# A nanobody against a Planctomycetota CR-type domain

The target, a CR-type domain-containing protein from Planctomycetota: MRPMNPRVKELQTVEVPCAFCGGKGRDAFGVMSWLSTCYVCFGRKEVSVVEPFKECRYCKGTGIEPKNGRVSCIVCKGYGVVHVEKQSTECPTCKGTAVNQGPASYCWPCHGKGEVPRG

The starting nanobody: QVQLVESGGGLVQAGGSLRLSCAASGYGFYIYVMGWFRQAPGKEREGVAAMNWDNGRTLYADSVKGRFTISRDKGKNTVYLQMDSLKPEDTATYYCAALIYLEDGGLKEQWGQGTQVTVSS

The two are predicted to dock like this:
């Protein structure tokens, strides 16, 4: 039997295209002189995400940091999507926008997801 | 600024093992990637292994797959290279490298000073 853990504790994951490199697997932004592959997926072109998930609202699904167009999004880590809890509701602080004013630009109370677990 | 400090190099017999460490010291920075390079006398520097800091994905040179393992301790800002089944052709100076973002200085490639690994037959 492949899994060692009880089924309720197993992570349900799927592969999705790596948003940061656009699924190409290459260092599209030239950020590293010593590595020609995408540093998010390392050439695999896909990333594993935990279900349920939704498009990252902070970077709008691009996987690219809005404050710096050459590095991976700090919220989704370059994946373009984020895991959300099955029982979640709109973040009251940012009202679902995932952003606020401040140095980080993403909404800290919801960690940039736009949703919080239902209390 | 950020400094990368390697340690763990040395002399070992073929078939033996060594573990290299590289610690990033400082504050006010993000690490995006850390990795290891090596350069033998008379040869070009080559990539050995790299790790995405946040998601833990790894990349290895074909010549070291199955023998070397890169790992990290995020709390110590430290990357490791466990080198098993060492061969004389692994003899080189090993360098740590990182892609970092300085909160007040922007994106930077940082390199360590290197540590010597010598594998005798």
């Amino acid at each position: 039997m492949r899994p060692m853990n009880p089924r309720v504790k197993e992570l349900q994951t799927v592969e999705v295209p790596c948003a940061f490199c656009g699924g190409k697997g290459r260092d599209a932004f030239g950020v590293m002189s010593w590595l020609s592959t995408c540093y998010v997926c390392f050439g695999r072109k896909e990333v594993s995400v935990v279900e349920p998930f939704k498009e990252c609202r902070y970077c709008k699904g691009t996987g690219i940091e809005p404050k710096n167009g050459r590095v991976s999004c700090i919220v989704c880590k370059g994946y373009g999507v984020v895991h959300v809890e099955k029982q979640s509701t709109e973040c009251p602080t940012c009202k679902g926008t995932a952003v606020n004013q401040g140095p980080a630009s993403y909404c800290w109370p919801c960690h940039g997801k736009g949703e919080v677990p239902r209390g | 600024q950020v400094q990368l400090v390697e340690s763990g190099g040395g002399l070992v017999q073929a078939g033996g093992s060594l573990r290299l460490s590289c610690a990033a010291s400082g504050y006010g920075f993000y690490i995006y990637v850390m990795g290891w390079f090596r350069q033998a006398p008379g040869k070009e520097r080559e990539g050995v292994a790299a790790m995405n800091w946040d998601n833990g994905r790894t990349l290895y040179a074909d010549s070291v797959k199955g023998r070397f393992t890169i790992s990290r301790d995020k709390g110590k800002n430290t990357v490791y290279l466990q080198m098993d089944s060492l061969k004389p052709e692994d003899t080189a100076t090993y360098y740590c490298a990182a892609l970092i973002y300085l909160e007040d200085g922007g994106l930077k490639e940082q390199w360590g000073q290197g540590t010597q690994v010598t594998v005798s037959s």

The site was made of target loops: one stretch from V31 to R44, rich in hydrophobic and aromatic side chains, and another from E65 to Y79. The nanobody's CDR2 lay along target Y39 to R44, while CDR1, CDR3 and some framework residues gathered around target M32, W34 and V71. Numbering runs sequentially along each chain rather than by an antibody scheme, and every mutation is in the binder.

All the structures and binding effects described here were computed, and none was measured.

## CDR1 and the CDR2 edge

In the first step the binder was altered by Y32L/E109L, and its predicted grip on the target tightened. Leucine 32 kept the tyrosine's contacts with target Y39 and V71. Position 109 gave up its hydrogen bonds to target S33, while binder R57 gained bonds to the backbone of target C41 and E46. The contacts did not show which mutation helped, and both were carried forward.

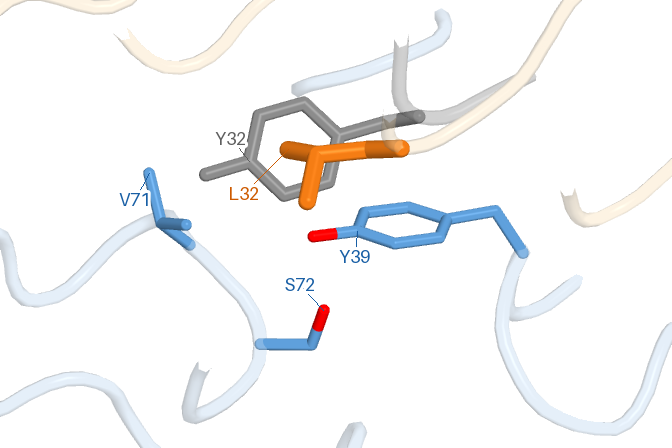
Y32L beside target Y39, V71 and S72, with the old side chain gray, the new one orange and target residues blue. These views use one predicted model apiece and draw its polar contacts as dashes; the description keeps to bonds found in a majority of the models.

With L32P/R57K in place, the model engaged the target about as well as the best design so far. Proline still touched target Y39 but not V71. Lysine lost the arginine's backbone hydrogen bonds and kept a positive charge near target R44. Those lost contacts seemed dispensable, but with no gain the pair was not adopted.

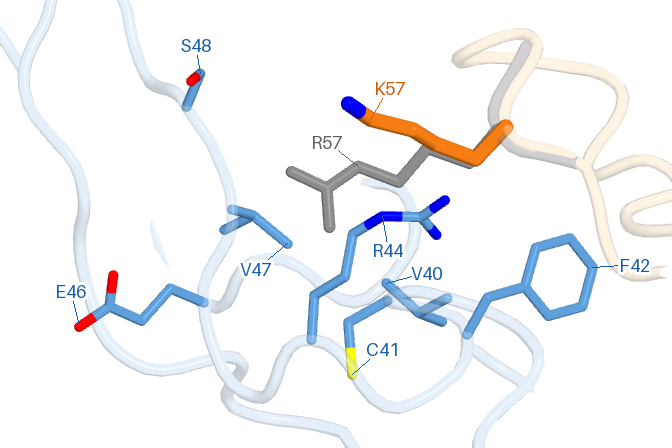
R57K near target C41, F42, R44 and E46.

Introducing R57Q/L107I gave looser predicted binding. Glutamine replaced the like-charge pairing with a hydrogen bond to target R44, but lost the bonds to target C41 and E46. Isoleucine 107 stayed against target V71 and traded V31 and R70 for N68. Either change could have been responsible.

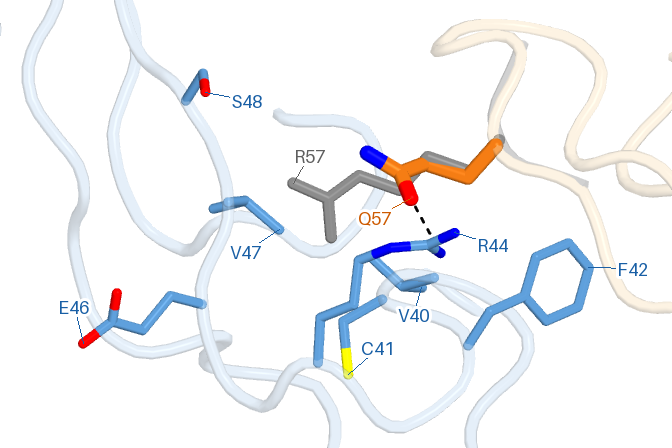
R57Q near target C41, F42, R44 and E46.

The N55G/R57W/E103D variant was one to drop, with far worse predicted binding. It could not be placed reliably on the target, so there were no new contacts to read. Glycine could not have made the side-chain hydrogen bonds of N55 to target V40 and Y79, and tryptophan may have crowded target F42, but both explanations are inferences.

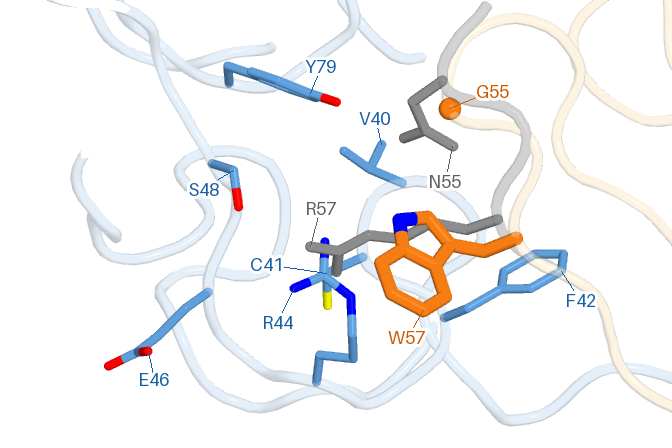
R57W and N55G with target V40, F42, R44 and Y79.

Following F29Y/Y30R/R57G, predicted affinity increased over the best design so far. Y30 had only grazed the target, whereas arginine lay against target I74 and hydrogen-bonded to the backbone of S72. Glycine 57 gave up most contacts but removed the positive charge beside target R44, and position 29 made no steady contact either way. The new bond and the relieved repulsion were both plausible contributors, and all three mutations were kept.

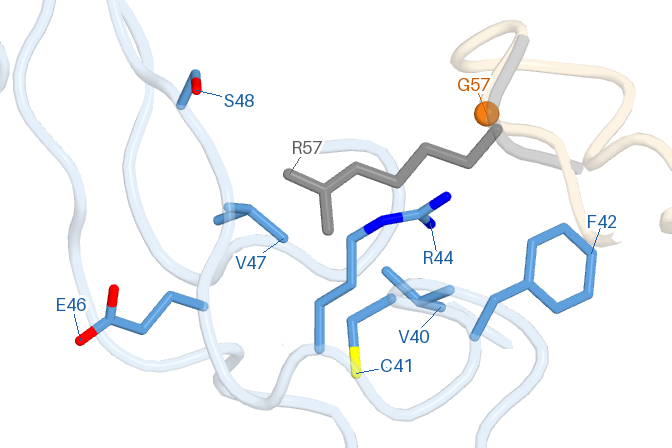
R57G near target C41, F42, R44 and E46.

## The target's S72 and W34 loops and the CDR2 contacts

The computed verdict on R30Y/L109D was detrimental. Tyrosine 30 lost the arginine's hold on target S72 and I74. Aspartate 109 made hydrogen bonds to target S33 and W34 where leucine had made no steady contact, yet the design still fell back. Losing R30 may have outweighed those bonds, or moving a carboxylate out of water may have cost more than they returned.

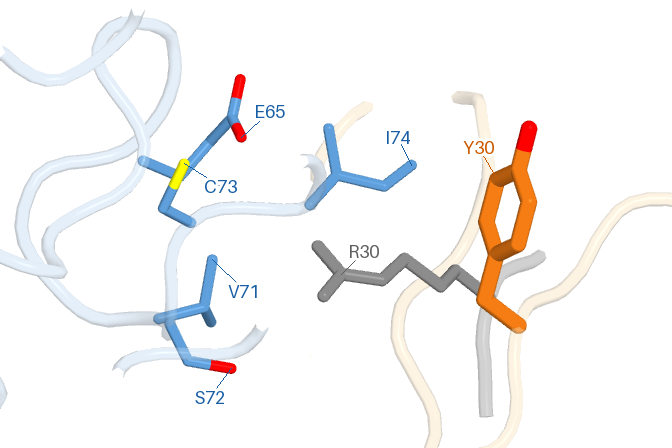
R30Y beside target V71, S72, C73 and I74.

Altering the binder by N52F/T58E greatly loosened its predicted grip, and no convincing complex emerged. N52 had hydrogen-bonded to the backbone of target Y39 while resting against F42, and a phenyl ring could not supply that bond. T58 had bonded to target R44 through its backbone, which glutamate could in principle also do, so position 52 was the likelier culprit.

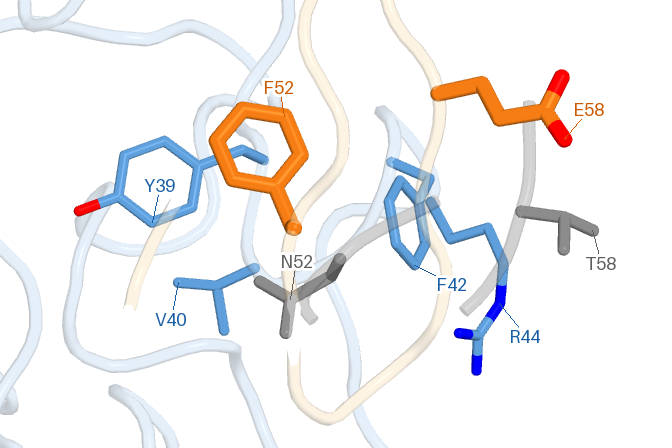
N52F and T58E with target Y39, V40, F42 and R44.

With N55M/T58F/L107M in place, predicted binding was worse than for the best design so far. Phenylalanine 58 kept the backbone bond to target R44, and methionine 107 kept the contacts with target V31, R70 and V71. The visible loss was at 55, where methionine lay against target K77 and Y79 but could not bond to the backbone of V40. That suggested a need for the polar amide.

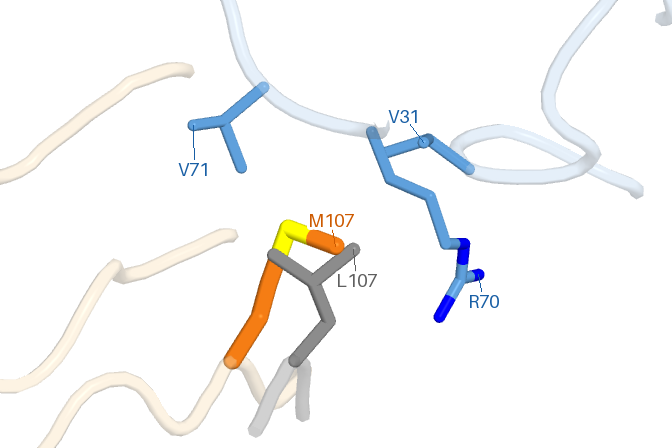
L107M against target V31, R70 and V71.

## Around target M32, W34 and Y39

Introducing L99Q/L107I produced tighter predicted binding. L99 had offered only hydrophobic contact to target V31, M32 and Y39. Glutamine stayed against M32 and hydrogen-bonded to target W34 and to both the side chain and backbone of S33, satisfying polar groups without bringing in a charge. Isoleucine 107 had the same partners as leucine, so Q99 was the likelier source of the gain, though it was never tried alone. Both were carried forward.

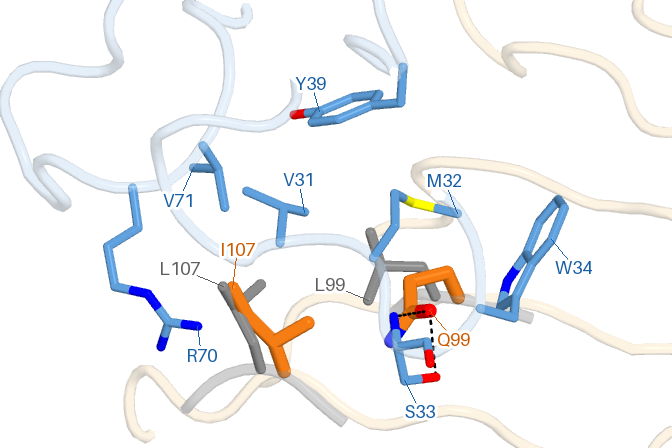
L99Q and L107I with target V31, M32, S33, W34, Y39, R70 and V71.

The V33A/A50P variant was set aside, as it was predicted to bind worse. Binder V33 had sat among target M32, W34 and Y39, and alanine reached only M32. Proline 50 added contacts with target L35 and F42, but binder Q99 lost its bond to W34. An underfilled hydrophobic patch would explain this, as might a proline disturbing the strand that leads into CDR2.

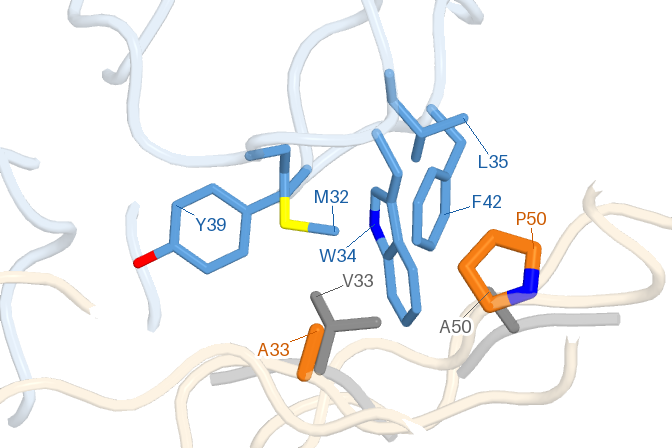
V33A and A50P with target M32, W34, L35, Y39 and F42.

Predicted affinity after R30K/L59N decreased sharply. Lysine kept the charge but lost the hydrogen bonds to target S72 and only brushed I74, suggesting that arginine's reach and guanidinium group mattered more than its charge. Asparagine 59 still touched target F42, though a polar amide is a poorer partner for that ring than leucine. Binder L32 also slipped off target Y39.

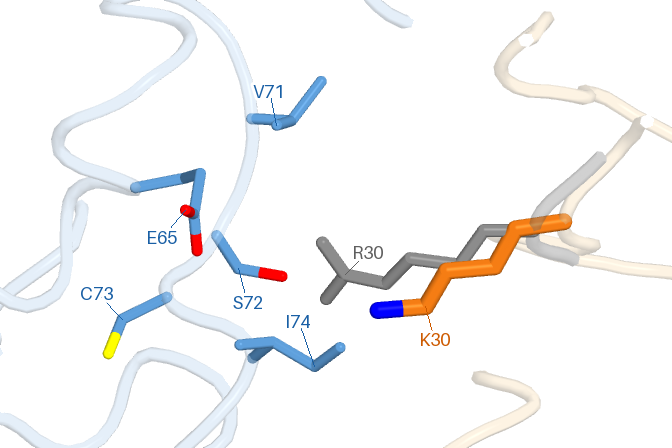
R30K beside target V71, S72, C73 and I74.

The model judged A50P/N55Y/G57L detrimental. Proline 50 and leucine 57 both added contact with target F42. Tyrosine 55 gave up the bond to the backbone of target V40 and made one to C76 instead. The design did not benefit from the extra contact, and the lost V40 bond echoed N55M, although the proline remained a suspect too.

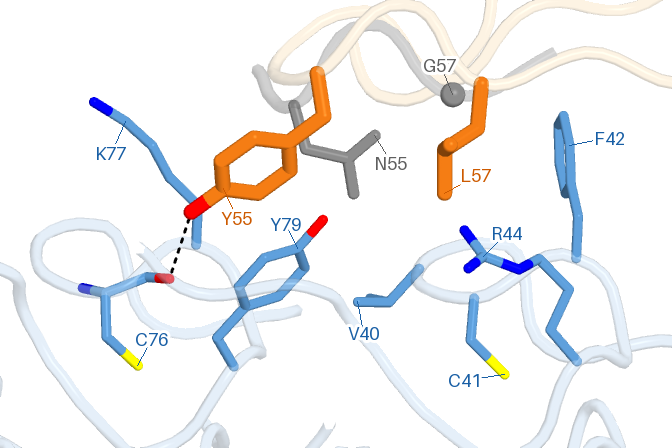
N55Y and G57L with target V40, C41, F42, C76, K77 and Y79.

When the binder was altered by V33P/G105P/I107T, its modelled grip loosened. Proline 33 kept valine's partners, so the visible damage lay in CDR3. Proline 105, which has no amide hydrogen, lost the backbone bond to target N68, and the smaller, polar threonine 107 hardly reached target V71. Binder Q99 also lost its bond to the backbone of target S33. A new salt bridge from binder E103 to target K67 did not make up the difference.

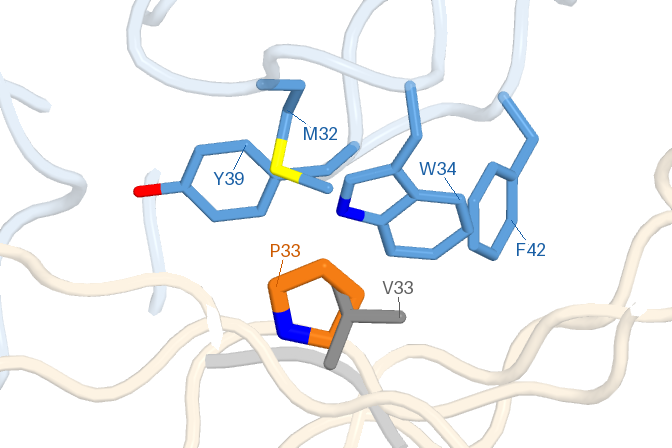
V33P among target M32, W34, Y39 and F42.

## The CDR2 asparagines and CDR1

With N52L/N55K in place, the target was engaged far worse in the prediction, and no dependable binding mode was found. The two asparagines had bonded to the backbone of neighbouring target residues, Y39 and V40. Leucine is close to asparagine in size but cannot make such a bond, and lysine may have put a positive charge near target K77.

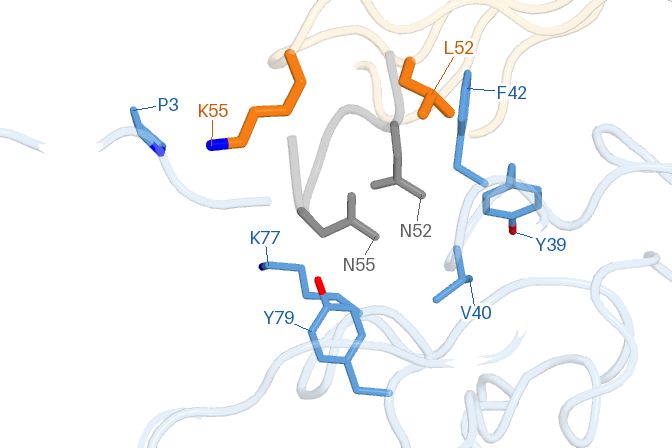
N52L and N55K with target Y39, V40, F42, K77 and Y79.

Introducing L32G/V33I led to much looser predicted binding, again without a credible pose. Glycine removed the side chain that had rested on target Y39 and probably made CDR1 more flexible. Isoleucine may have overfilled the space among target M32, W34 and Y39, but the two effects could not be separated.

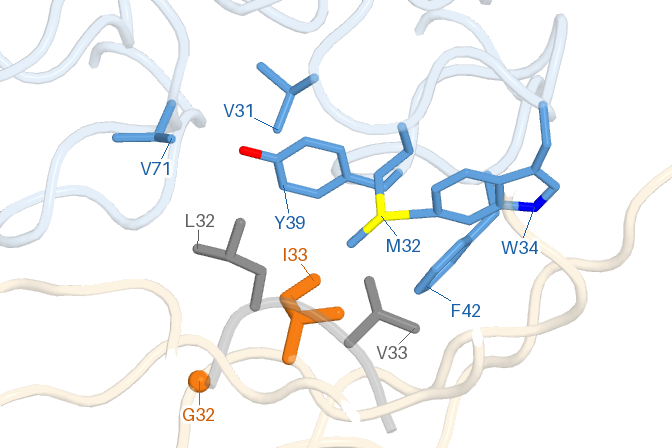
V33I and L32G with target M32, W34, Y39 and V71.

## The target's N68 to K77 stretch

The R30W/Y101K variant was rejected, being predicted to bind far worse. Tryptophan 30 made no steady contact, forfeiting target S72 and I74. Y101 had hydrogen-bonded to target N68 and lain against N68 and V71, and lysine kept only V71. Both mutations thus weakened the hold on the same target loop.

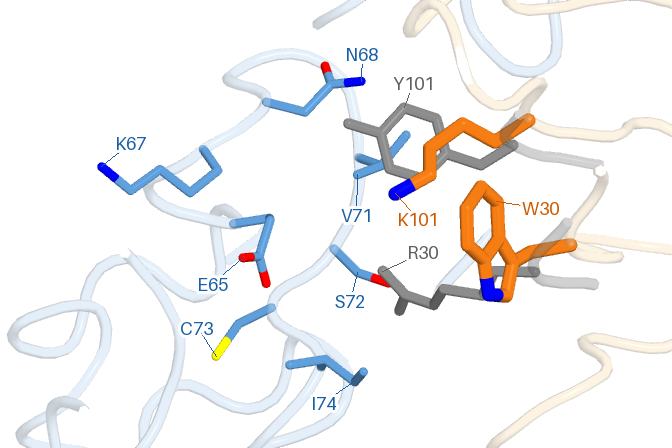
Y101K and R30W with target N68, V71, S72 and I74.

Against the best design so far, predicted affinity following R30N/D54P decreased. Proline 54 kept the contact with target K77, though without a complementary charge. Asparagine 30 can donate hydrogen bonds but was presumably too short to reach target S72, and it made no steady contact.

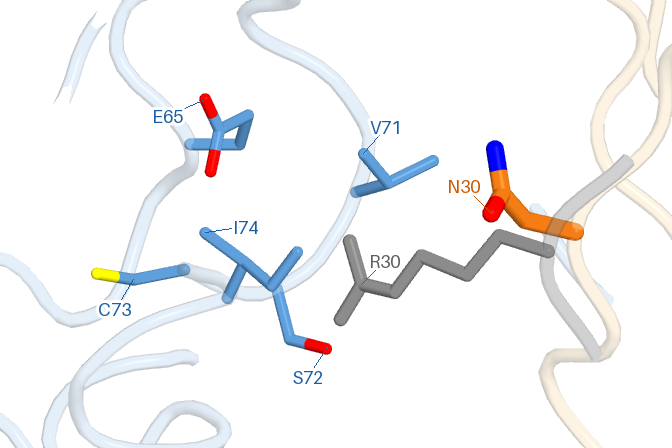
R30N beside target V71, S72, C73 and I74.

## The hydrophobic contacts

The computed verdict on V33N/Y101E was strongly detrimental, and the variant had no trustworthy placement. Asparagine would have put a polar group among target M32, W34 and Y39, while glutamate removed the ring that had covered target N68 and V71. Either could have unsettled the interface.

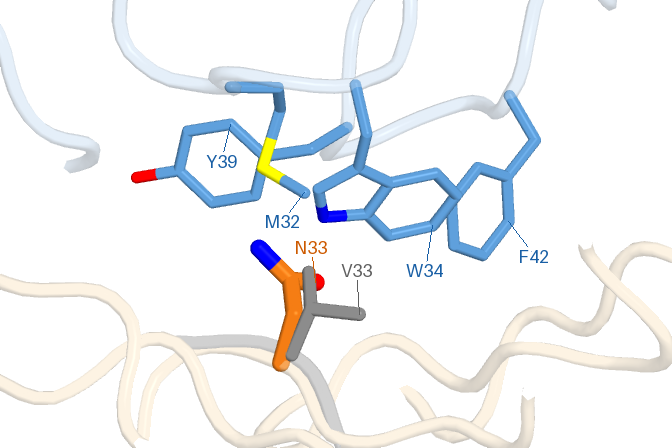
V33N with target M32, W34, Y39 and F42, the variant laid onto the earlier design's pose.

Altering the binder by L59F/I107A/L109Y loosened its predicted grip considerably. Phenylalanine 59 left target F42 for L35, and alanine 107 retained only faint contact with target N68 and V71. L109 had by now settled against target W34. Tyrosine hydrogen-bonded to that residue instead, while binder Q99 lost its bonds to W34 and the backbone of S33, so the larger ring may have displaced the glutamine.

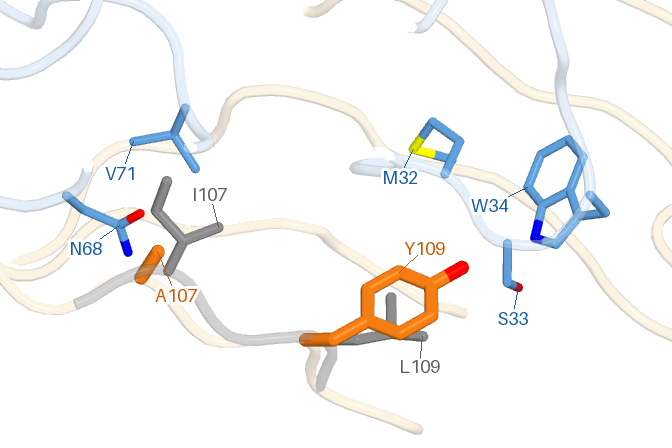
L109Y and I107A with target M32, S33, W34, N68 and V71, the old binder laid onto the new pose.

## What this target wants

The best design overall came from the L99Q/L107I step and carried F29Y/Y30R/Y32L/R57G/L99Q/L107I/E109L. It was predicted to bind far better than the starting nanobody, with a confidently modelled interface.

Its sequence: QVQLVESGGGLVQAGGSLRLSCAASGYGYRILVMGWFRQAPGKEREGVAAMNWDNGGTLYADSVKGRFTISRDKGKNTVYLQMDSLKPEDTATYYCAAQIYLEDGGIKLQWGQGTQVTVSS

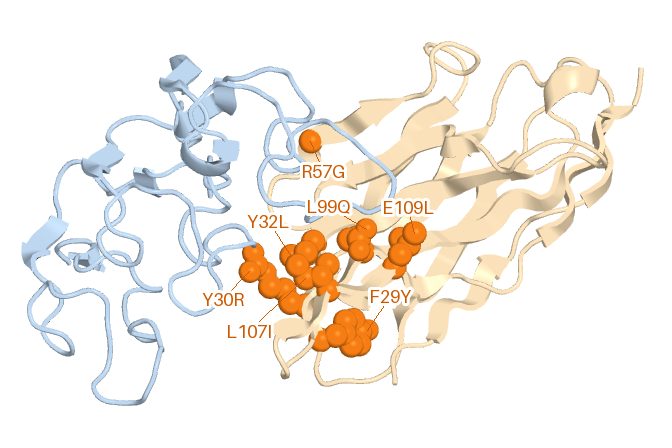
The final complex, with the target pale blue, the binder pale orange and side chains that differ from the start as orange spheres.

The mutations always came in groups, so preferences at single positions remain inferences. The predictions favored hydrogen-bonding side chains of the right reach, many of them aimed at the target's loop backbone: arginine at binder 30 for target S72, asparagines at 52 and 55 for target Y39 and V40, and glutamine at 99 for target S33 and W34. Tyrosine 101 and the backbone of glycine 105 held target N68.

Between these, the predictions favored medium-sized aliphatic side chains: valine at binder 33 among target M32, W34 and Y39, leucine at 32 against Y39, leucine at 59 against F42, isoleucine at 107 against V31, R70 and V71, and leucine at 109 beside W34. Position 57 needed little contact, and glycine there avoided a like charge next to target R44.

The predictions argued against replacing binder R30, even with lysine, and against giving up either CDR2 asparagine or Y101. They also disfavored small or polar residues at 33 and 107, and proline at 50 or 105. Extra contacts did not pay in variants that lost the established hydrogen bonds.